Shaping a minibinder for a Sphingomonas CBS domain-containing protein

A phenylalanine following two prolines in a loop is the landmark of this site, which also spans helices and strands. The target is a CBS domain-containing protein from Sphingomonas, possibly just one domain of it, and the binder has 75 residues.

Target: MGRARYRSSMIDLPPPAIEAATATGFAPALDTAYRYHIEQERDEAGVVRRYATDRTVRFRRTPTGLVAEMTIESVAGGLSDGPGAMFERAFATLRGRPILYRLSDQGEVIGVVEREALWATLLDAITAQGGGDPARTAMLQKLTTPLRALPERQQVAMLGSMLATLLAPDIVRRGVVPQHDVRQRATPPFDGGSDVTGTERVHAEGSVLVEEQRLSGDVVARGGQASGRRTSTITRRVDARTGLILAQQTIVRIESGAATSIATTRISQRQP

Starting binder: KSPVDRFADIVDEIVKGNLEGAFDLLFELVQYIEEQLSDPRSRPKAIRELEELDKYIRKVTEYILKSRLNGSTLF

Predicted complex (target, then binder):
């Protein structure tokens, strides 16, 4: 038994080893390069920006656990001047640098190799967008100072999100689920209002699980009135055998008075 | 306008999808606080205001970073 020997409430029989791998929902092919294309389109106050990356992910088993190696192979689009694209410009500096993630058997990111150096590199790249302007550099230093001090677990979560967005072992563990109501808490900085609500369902198309989720809620800034209305739709196609995303579309719409903003993200696994 | 109220305006611009406008307001807020820090009469108040805002500046910056890195939703 490789996990802690804690049993919380009842006598459970663990599933057999094959069923435990199925129960985790996460069984990627080892030493296999999975290729992903991610496109983002943002219509922000009438300015449309498009940004795309290609990422390669390879999984291997080591004596200490499961490791993923992810590399951003290419970055395209949306890198115009101005503060609207400065984060994308900074993230482009990660291109070609392999990032090693430690994963749980359930496919959760639990660590990042050389985490401190990688985090500092990313934040330095953001500060560098000041371009020799002392006032802009000072602002970027102010923005990044609290991030530099984040606890380890939060740094891991931030860096790990680049991989986690490609994985959905939780959907595999849940399986087919008829449509049901969902409720999520609003998170800072938008936590001044009510919960976000909607529906979710999961159906099967052969060995693919298809999740469809629709959420909506008011967007309320701290200390302010309701700033707008947000809706999101998410469709995820998940390989039930591996727990990997095959295709995903996320659409987020925010309406505030007469203004509308729309952000669309498309993720696709490419064939070799 | 108080620093807290200025921060609320920044969040409103983010909600409207005007990220460039939000950064302009954030830049102005940082400049305002730094000007107050340079004046001995206003410095103690400015230090306290920055301490109250630090958490919210962090949360906005985390939101922007994550959403730009991965296309994450606001929820």
């Amino acid at each position: 038994m490789g996990r802690a020997r804690y049993r919380s409430s009842m006598i459970d029989l663990p599933p057999p080893a094959i069923e435990a791998a199925t129960a985790t929902g996460f069984a990627p092919a080892l030493d296999t390069a999975y290729r992903y294309h991610i496109e983002q389109e943002r219509d922000e106050a009438g300015v449309v920006r498009r940004y795309a990356t290609d990422r390669t992910v390879r999984f291997r088993r080591t004596p200490t656990g499961l490791v993923a190696e992810m590399t951003i192979e290419s970055v395209a689009g949306g890198l115009s001047d101005g503060p609207g694209a400065m984060f994308e410009r900074a993230f482009a500096t990660l291109r070609g640098r392999p990032i090693l993630y430690r994963l749980s058997d359930q496919g959760e990111v639990i660590g990042v190799v050389e985490r401190e150096a990688l985090w500092a590199t990313l934040l330095d790249a953001i500060t560098a967008q000041g371009g020799g302007d002392p006032a802009r550099t000072a602002m970027l230093q102010k923005l990044t100072t609290p991030l530099r001090a984040l606890p380890e677990r939060q740094q891991v979560a931030m860096l790990g999100s680049m991989l986690a967005t490609l994985l959905a072992p939780d959907i595999v563990r849940r399986g087919v689920v008829p449509q049901h109501d969902v409720r999520q808490r609003a998170t800072p900085p938008f936590d001044g209002g009510s919960d976000v609500t909607g529906t979710e369902r999961v159906h099967a198309e052969g060995s693919v699980l298809v999740e469809e989720q629709r959420l909506s809620g008011d967007v309320v800034a701290r200390g302010g009135q309701a700033s707008g209305r947000r809706t999101s739709t998410i469709t995820r196609r998940v390989d039930a055998r591996t727990g990997l995303i095959l295709a995903q579309q996320t659409i987020v719409r925010i309406e505030s008075g007469a203004a509308t903003s729309i952000a669309t993200t498309r993720i696709s696994q490419r064939q070799p | 306008k108080s620093p807290v109220d200025r921060f609320a305006d920044i969040v409103d611009e983010i909600v409207k999808g005007n990220l460039e406008g939000a950064f302009d307001l954030l830049f102005e807020l940082v400049q305002y606080i730094e000007e107050q820090l340079s004046d001995p009469r206003s410095r103690p108040k400015a230090i306290r205001e920055l301490e109250e805002l630090d958490k919210y500046i962090r949360k906005v910056t985390e939101y922007i970073l994550k959403s730009r890195l991965n296309g994450s939703t606001l929820f």

Every structure here, and every verdict on whether binding rises, falls or holds, is computed rather than measured. Each trial modifies the baseline, the best design so far. Substituted residues always belong to the binder, and the partners they contact belong to the target.

Will Glu20Asp let the binder engage the target more strongly? Result: yes, much more strongly, by prediction. In the binder's second helix, Glu20 forms a salt bridge with Arg49 and rests against Pro83 and Gly84. Aspartate lacks the bridge in this model, but lies against Gly82 and Pro83 and hydrogen-bonds to the Gly84 backbone. The shorter side chain probably suits a surface where glycines leave the backbone accessible. This becomes the baseline.

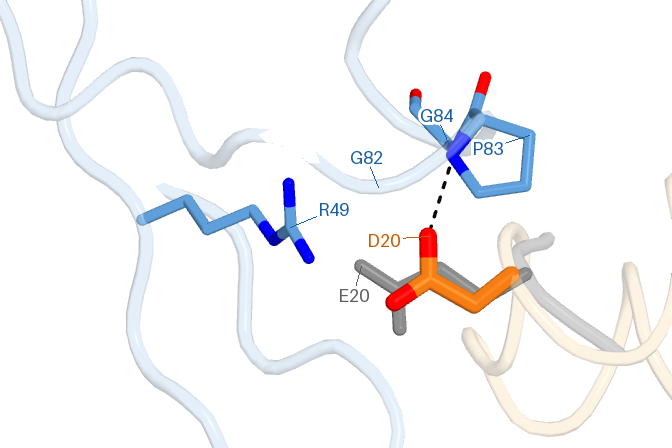
Glu20Asp, with the old side chain gray, the new one orange, and target residues Arg49, Gly82, Pro83 and Gly84 blue. The close-ups each come from a single predicted structure, whose polar contacts are dashed; the description keeps to bonds found in a majority of the models.

Would Phe23Val with Arg68Val leave the binder binding any differently? Result: yes, it is predicted to bind more strongly. Val23 keeps Pro83 and Met86 while giving up Gly84 and Phe87. In the third helix, Arg68 pairs with Glu88 but sits near the like-charged Arg42. Valine sheds both interactions, stays against Phe87 and Glu88, and adds Phe91. Less repulsion and more nonpolar packing may help, though neither substitution is tested alone. Both are carried forward.

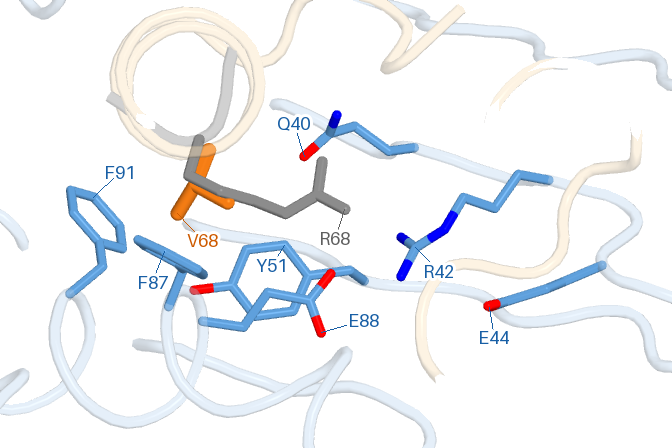
Arg68Val among target residues including Arg42, Phe87, Glu88 and Phe91.

Is Val30Tyr an improvement or a regression? Result: a large regression in predicted binding. Val30, in the second helix, nestles against Met139, Lys142 and Leu143. Tyrosine loses Lys142, and the binder's Ile57 also parts from Leu143. The ring may be too bulky where these helices meet. Valine stays.

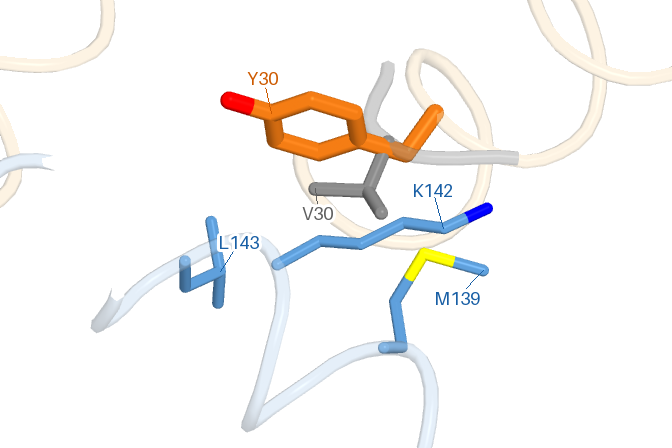
Val30Tyr beside the target's Met139, Lys142 and Leu143.

What happens if we go with Val15Leu? Result: predicted binding gets weaker. In the first helix, Val15 touches Ile254 and makes a backbone hydrogen bond to Ser261. Leucine reaches Phe190 and Val219 as well as Ile254, but the bond disappears, as does the contact between the binder's Phe75 and Ile254. The longer side chain may nudge its neighbors out of place. The baseline stands.

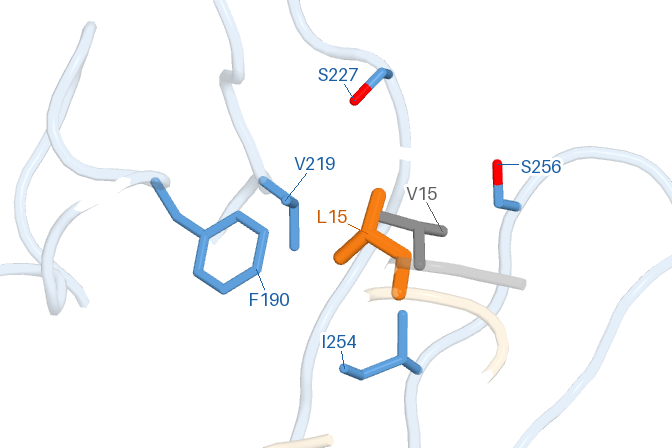
Val15Leu near the target's Phe190, Val219 and Ile254.

Briefly: Glu62Asp plus Leu69Ala, and binding? Result: the pair is predicted to impair it severely. Both lie in the third helix. Glu62 leans on Leu147 and Leu150, whereas aspartate only grazes Met158. Leu69 fits among Phe91, Leu122, Met158 and Met162; alanine retains just Phe91 and the backbone bond to Arg55. Vacating that hydrophobic pocket is a plausible cost, though the two effects cannot be separated. Neither is kept.

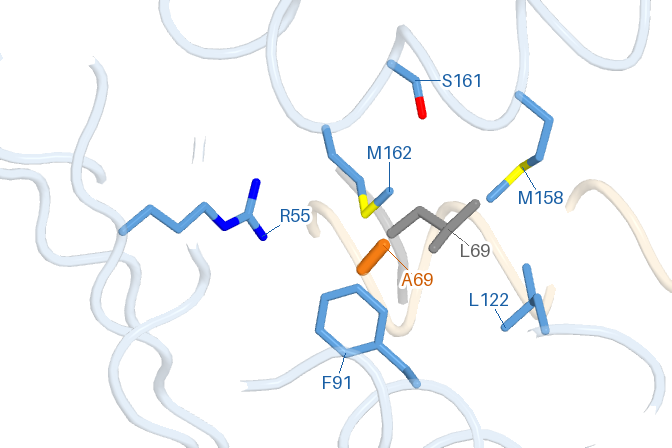
Leu69Ala with the target's Arg55, Phe91, Leu122, Met158 and Met162.

Will Ala8Trp and Gly17Tyr strengthen the binder's hold? Result: no, the modelled hold is far weaker. Ala8 in the first helix and Gly17 in the following loop scarcely reach the target. Tryptophan now presses on Ala221 and Arg222, and tyrosine on Glu44, Ile254, Ser261, Ile262 and Ala263. These added contacts do not explain the loss, although the loop may need glycine's flexibility. Both are dropped.

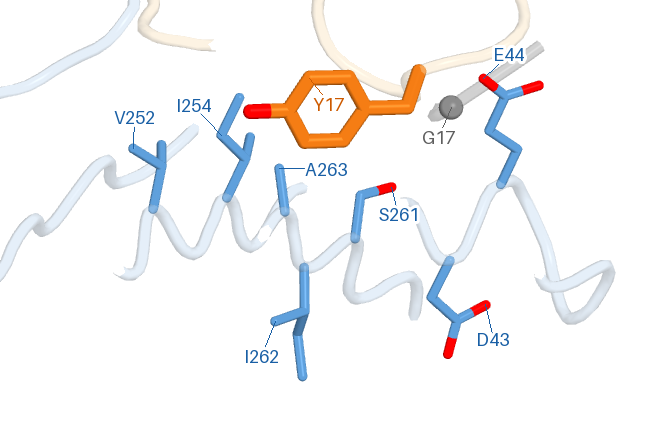
Gly17Tyr near the target's Glu44, Ile254, Ser261, Ile262 and Ala263.

Would Leu74Ile with Phe75Met make any difference? Result: essentially none to predicted binding. At the end of the binder's tail, leucine brushes Arg42, and isoleucine brushes Arg42 and Glu88. Methionine preserves phenylalanine's contacts with Ile254, Ser261 and Ala263 and adds Ile262. Both swaps conserve hydrophobic character, which may be enough here. The baseline is unchanged.

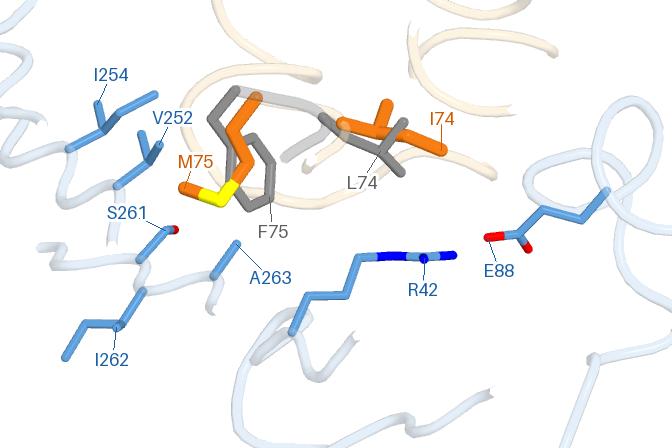
Phe75Met and Leu74Ile with the target's Arg42, Glu88, Ile254, Ser261 and Ala263.

For binding, is Leu26Tyr a step forward or back? Result: a long step back in the prediction. Either residue meets Leu143 from the second helix, so the local contact explains little. Elsewhere, the binder's Leu65 leaves Phe87 and its Lys59 loses a salt bridge with Asp191, suggesting that the larger ring disturbs the third helix. Leucine remains.

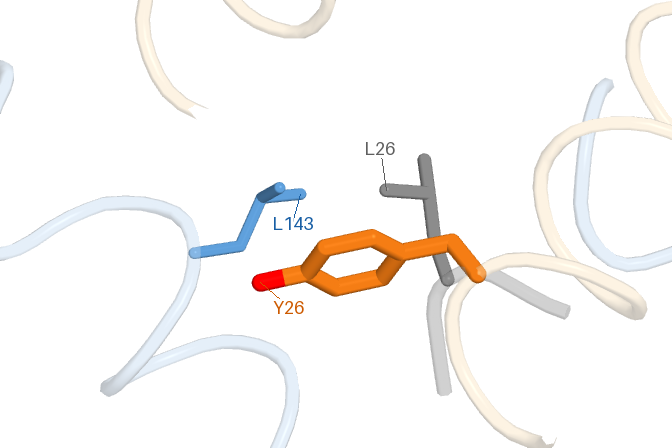
Leu26Tyr against the target's Leu143.

What happens with Phe7Val and Glu34Ala? Result: computed binding gets much weaker. Phe7, in the first helix, covers Pro189 and Ala221, while Glu34, in the second, lies against Lys142. Neither replacement keeps a steady contact with the target. Both are probably too short, and alanine also removes a charge that complements lysine. Their shares of the loss are unknown, and both are discarded.

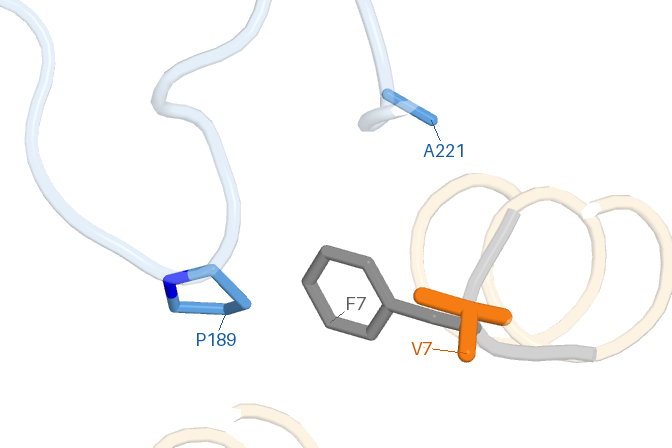
Phe7Val with the target's Pro189 and Ala221.

And Val30Phe with Thr73Asp: what effect on binding? Result: a severe predicted impairment. Phenylalanine keeps all of valine's partners, yet the binder's Ile57 leaves Leu143, as it does with tyrosine at position 30. In the tail, Thr73 lies along Val252, Ala263 and Thr264 and makes a backbone hydrogen bond to Thr265. Aspartate loses these and merely skims Arg230. Crowding at one position, detachment at the other, or both could be responsible. The baseline holds.

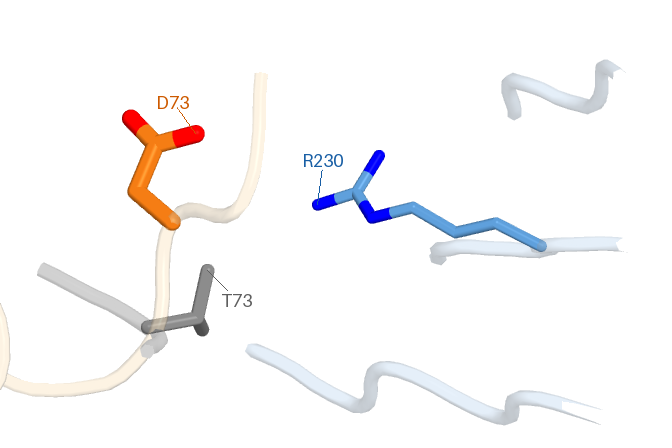
Thr73Asp near the target's Arg230, with the old binder laid onto the new pose.

Will Arg58Trp and Thr73His let the binder engage more strongly? Result: no, much less strongly, as modelled. In the third helix, tryptophan adds Leu147 to arginine's contacts with Pro146 and Leu150. Histidine touches Ala263 and hydrogen-bonds to Arg42, but forfeits the Thr265 backbone bond. Both replacements of Thr73 lose that bond, hinting that it matters, though each comes with another substitution. Neither change is retained.

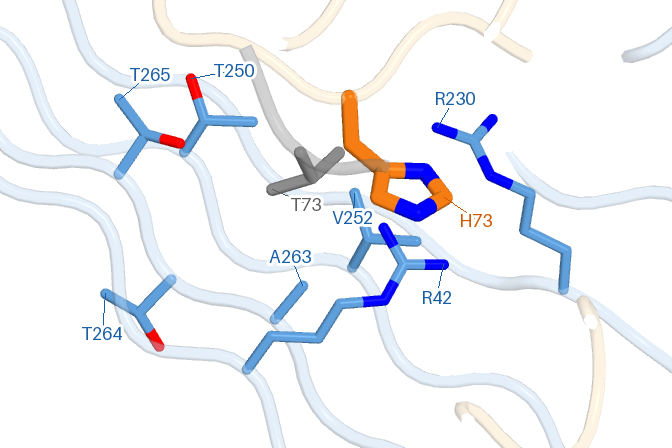
Thr73His with the target's Arg42, Val252, Ala263, Thr264 and Thr265.

Would Leu19Asp with Arg58Lys alter binding? Result: yes, it is predicted to be weaker. Leu19, in the second helix, touches Gly84 and makes a backbone bond to Glu44. Aspartate keeps Gly84, loses that bond and gains a salt bridge with Arg42, but sits near the negative Glu88, which may offset the gain. Lys58 keeps Pro146 but loses Leu150. Either change could be costly, and both are set aside.

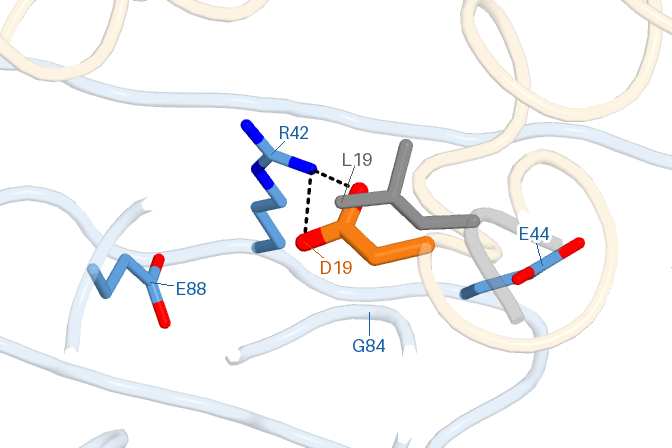
Leu19Asp among the target's Arg42, Glu44, Gly84 and Glu88.

Is Ile14Leu with Phe27His an improvement or a regression? Result: a large predicted regression. In the first helix, either residue at position 14 touches Phe190. In the second, Phe27 spans Met86, Met139 and Leu140, while histidine reaches only Met139. A smaller, more polar ring seems a poor match for this oily patch, although the leucine may contribute too. The baseline stays.

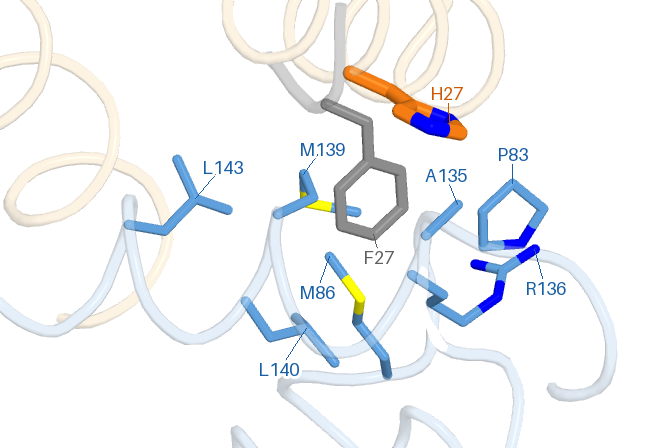
Phe27His near the target's Met86, Met139 and Leu140.

What happens if we go with Lys59Asp and Glu62Arg? Result: predicted binding improves. Position 59 trades its salt bridge with Asp191 for packing against Pro188 and Pro189. Position 62 leaves Leu147 and Leu150, with arginine hydrogen-bonding to Gln154 and lying along Met158. Arginine's reach may help, and the two charge reversals preserve an oppositely charged pair within the third helix, but credit belongs to them jointly. Both are kept.

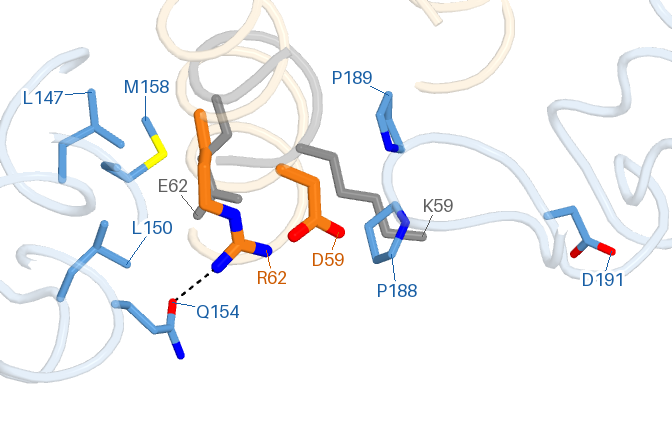
Glu62Arg and Lys59Asp with the target's Gln154, Met158, Pro188, Pro189 and Asp191.

That design is the best overall, combining Glu20Asp, Phe23Val, Arg68Val, Lys59Asp and Glu62Arg. Its predicted binding is far better than the starting binder's, and its interface is modelled with confidence. Here Asp20 has both the Gly84 backbone bond and a salt bridge with Arg49.

Final binder: KSPVDRFADIVDEIVKGNLDGAVDLLFELVQYIEEQLSDPRSRPKAIRELEELDKYIRDVTRYILKSVLNGSTLF

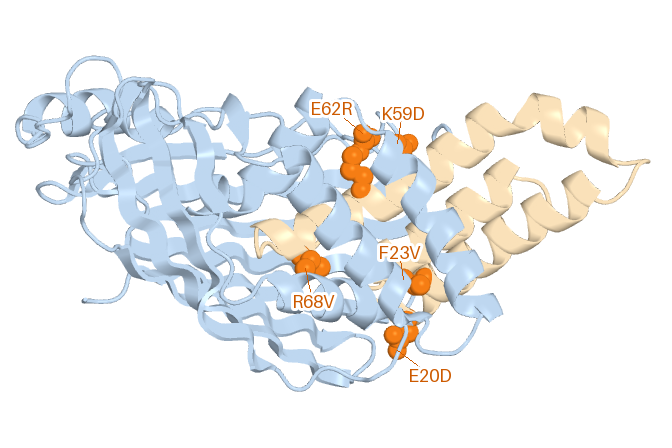
The final complex, with the target pale blue, the binder pale orange and side chains that differ from the start as orange spheres.

So what does this target want? The predictions favor a closely fitted hydrophobic core. The binder's Leu26, Phe27 and Val30 cover the target patch around Met139 and Leu143, while its Leu65, Val68 and Leu69 settle around Phe87, Phe91 and Met158. Its Phe7, Val11 and Tyr63 meet the target's Pro189 and Phe190.

Around that core, the predictions favor a short acid at binder position 20, valine at 15, and Thr73 bonded through its backbone to the target's Thr265. They also favor valines together at 23 and 68, and Asp59 together with Arg62. The last two tail positions tolerate conservative hydrophobic swaps.

The clearest thing to avoid is tyrosine at binder position 26 or 30. Paired trials also caution against shrinking 7, 34 or 69, making 19 or 27 polar, replacing 73 with aspartate or histidine, and placing large rings at 8, 17 or 58. Extra contacts or a new salt bridge do not by themselves ensure better predicted binding.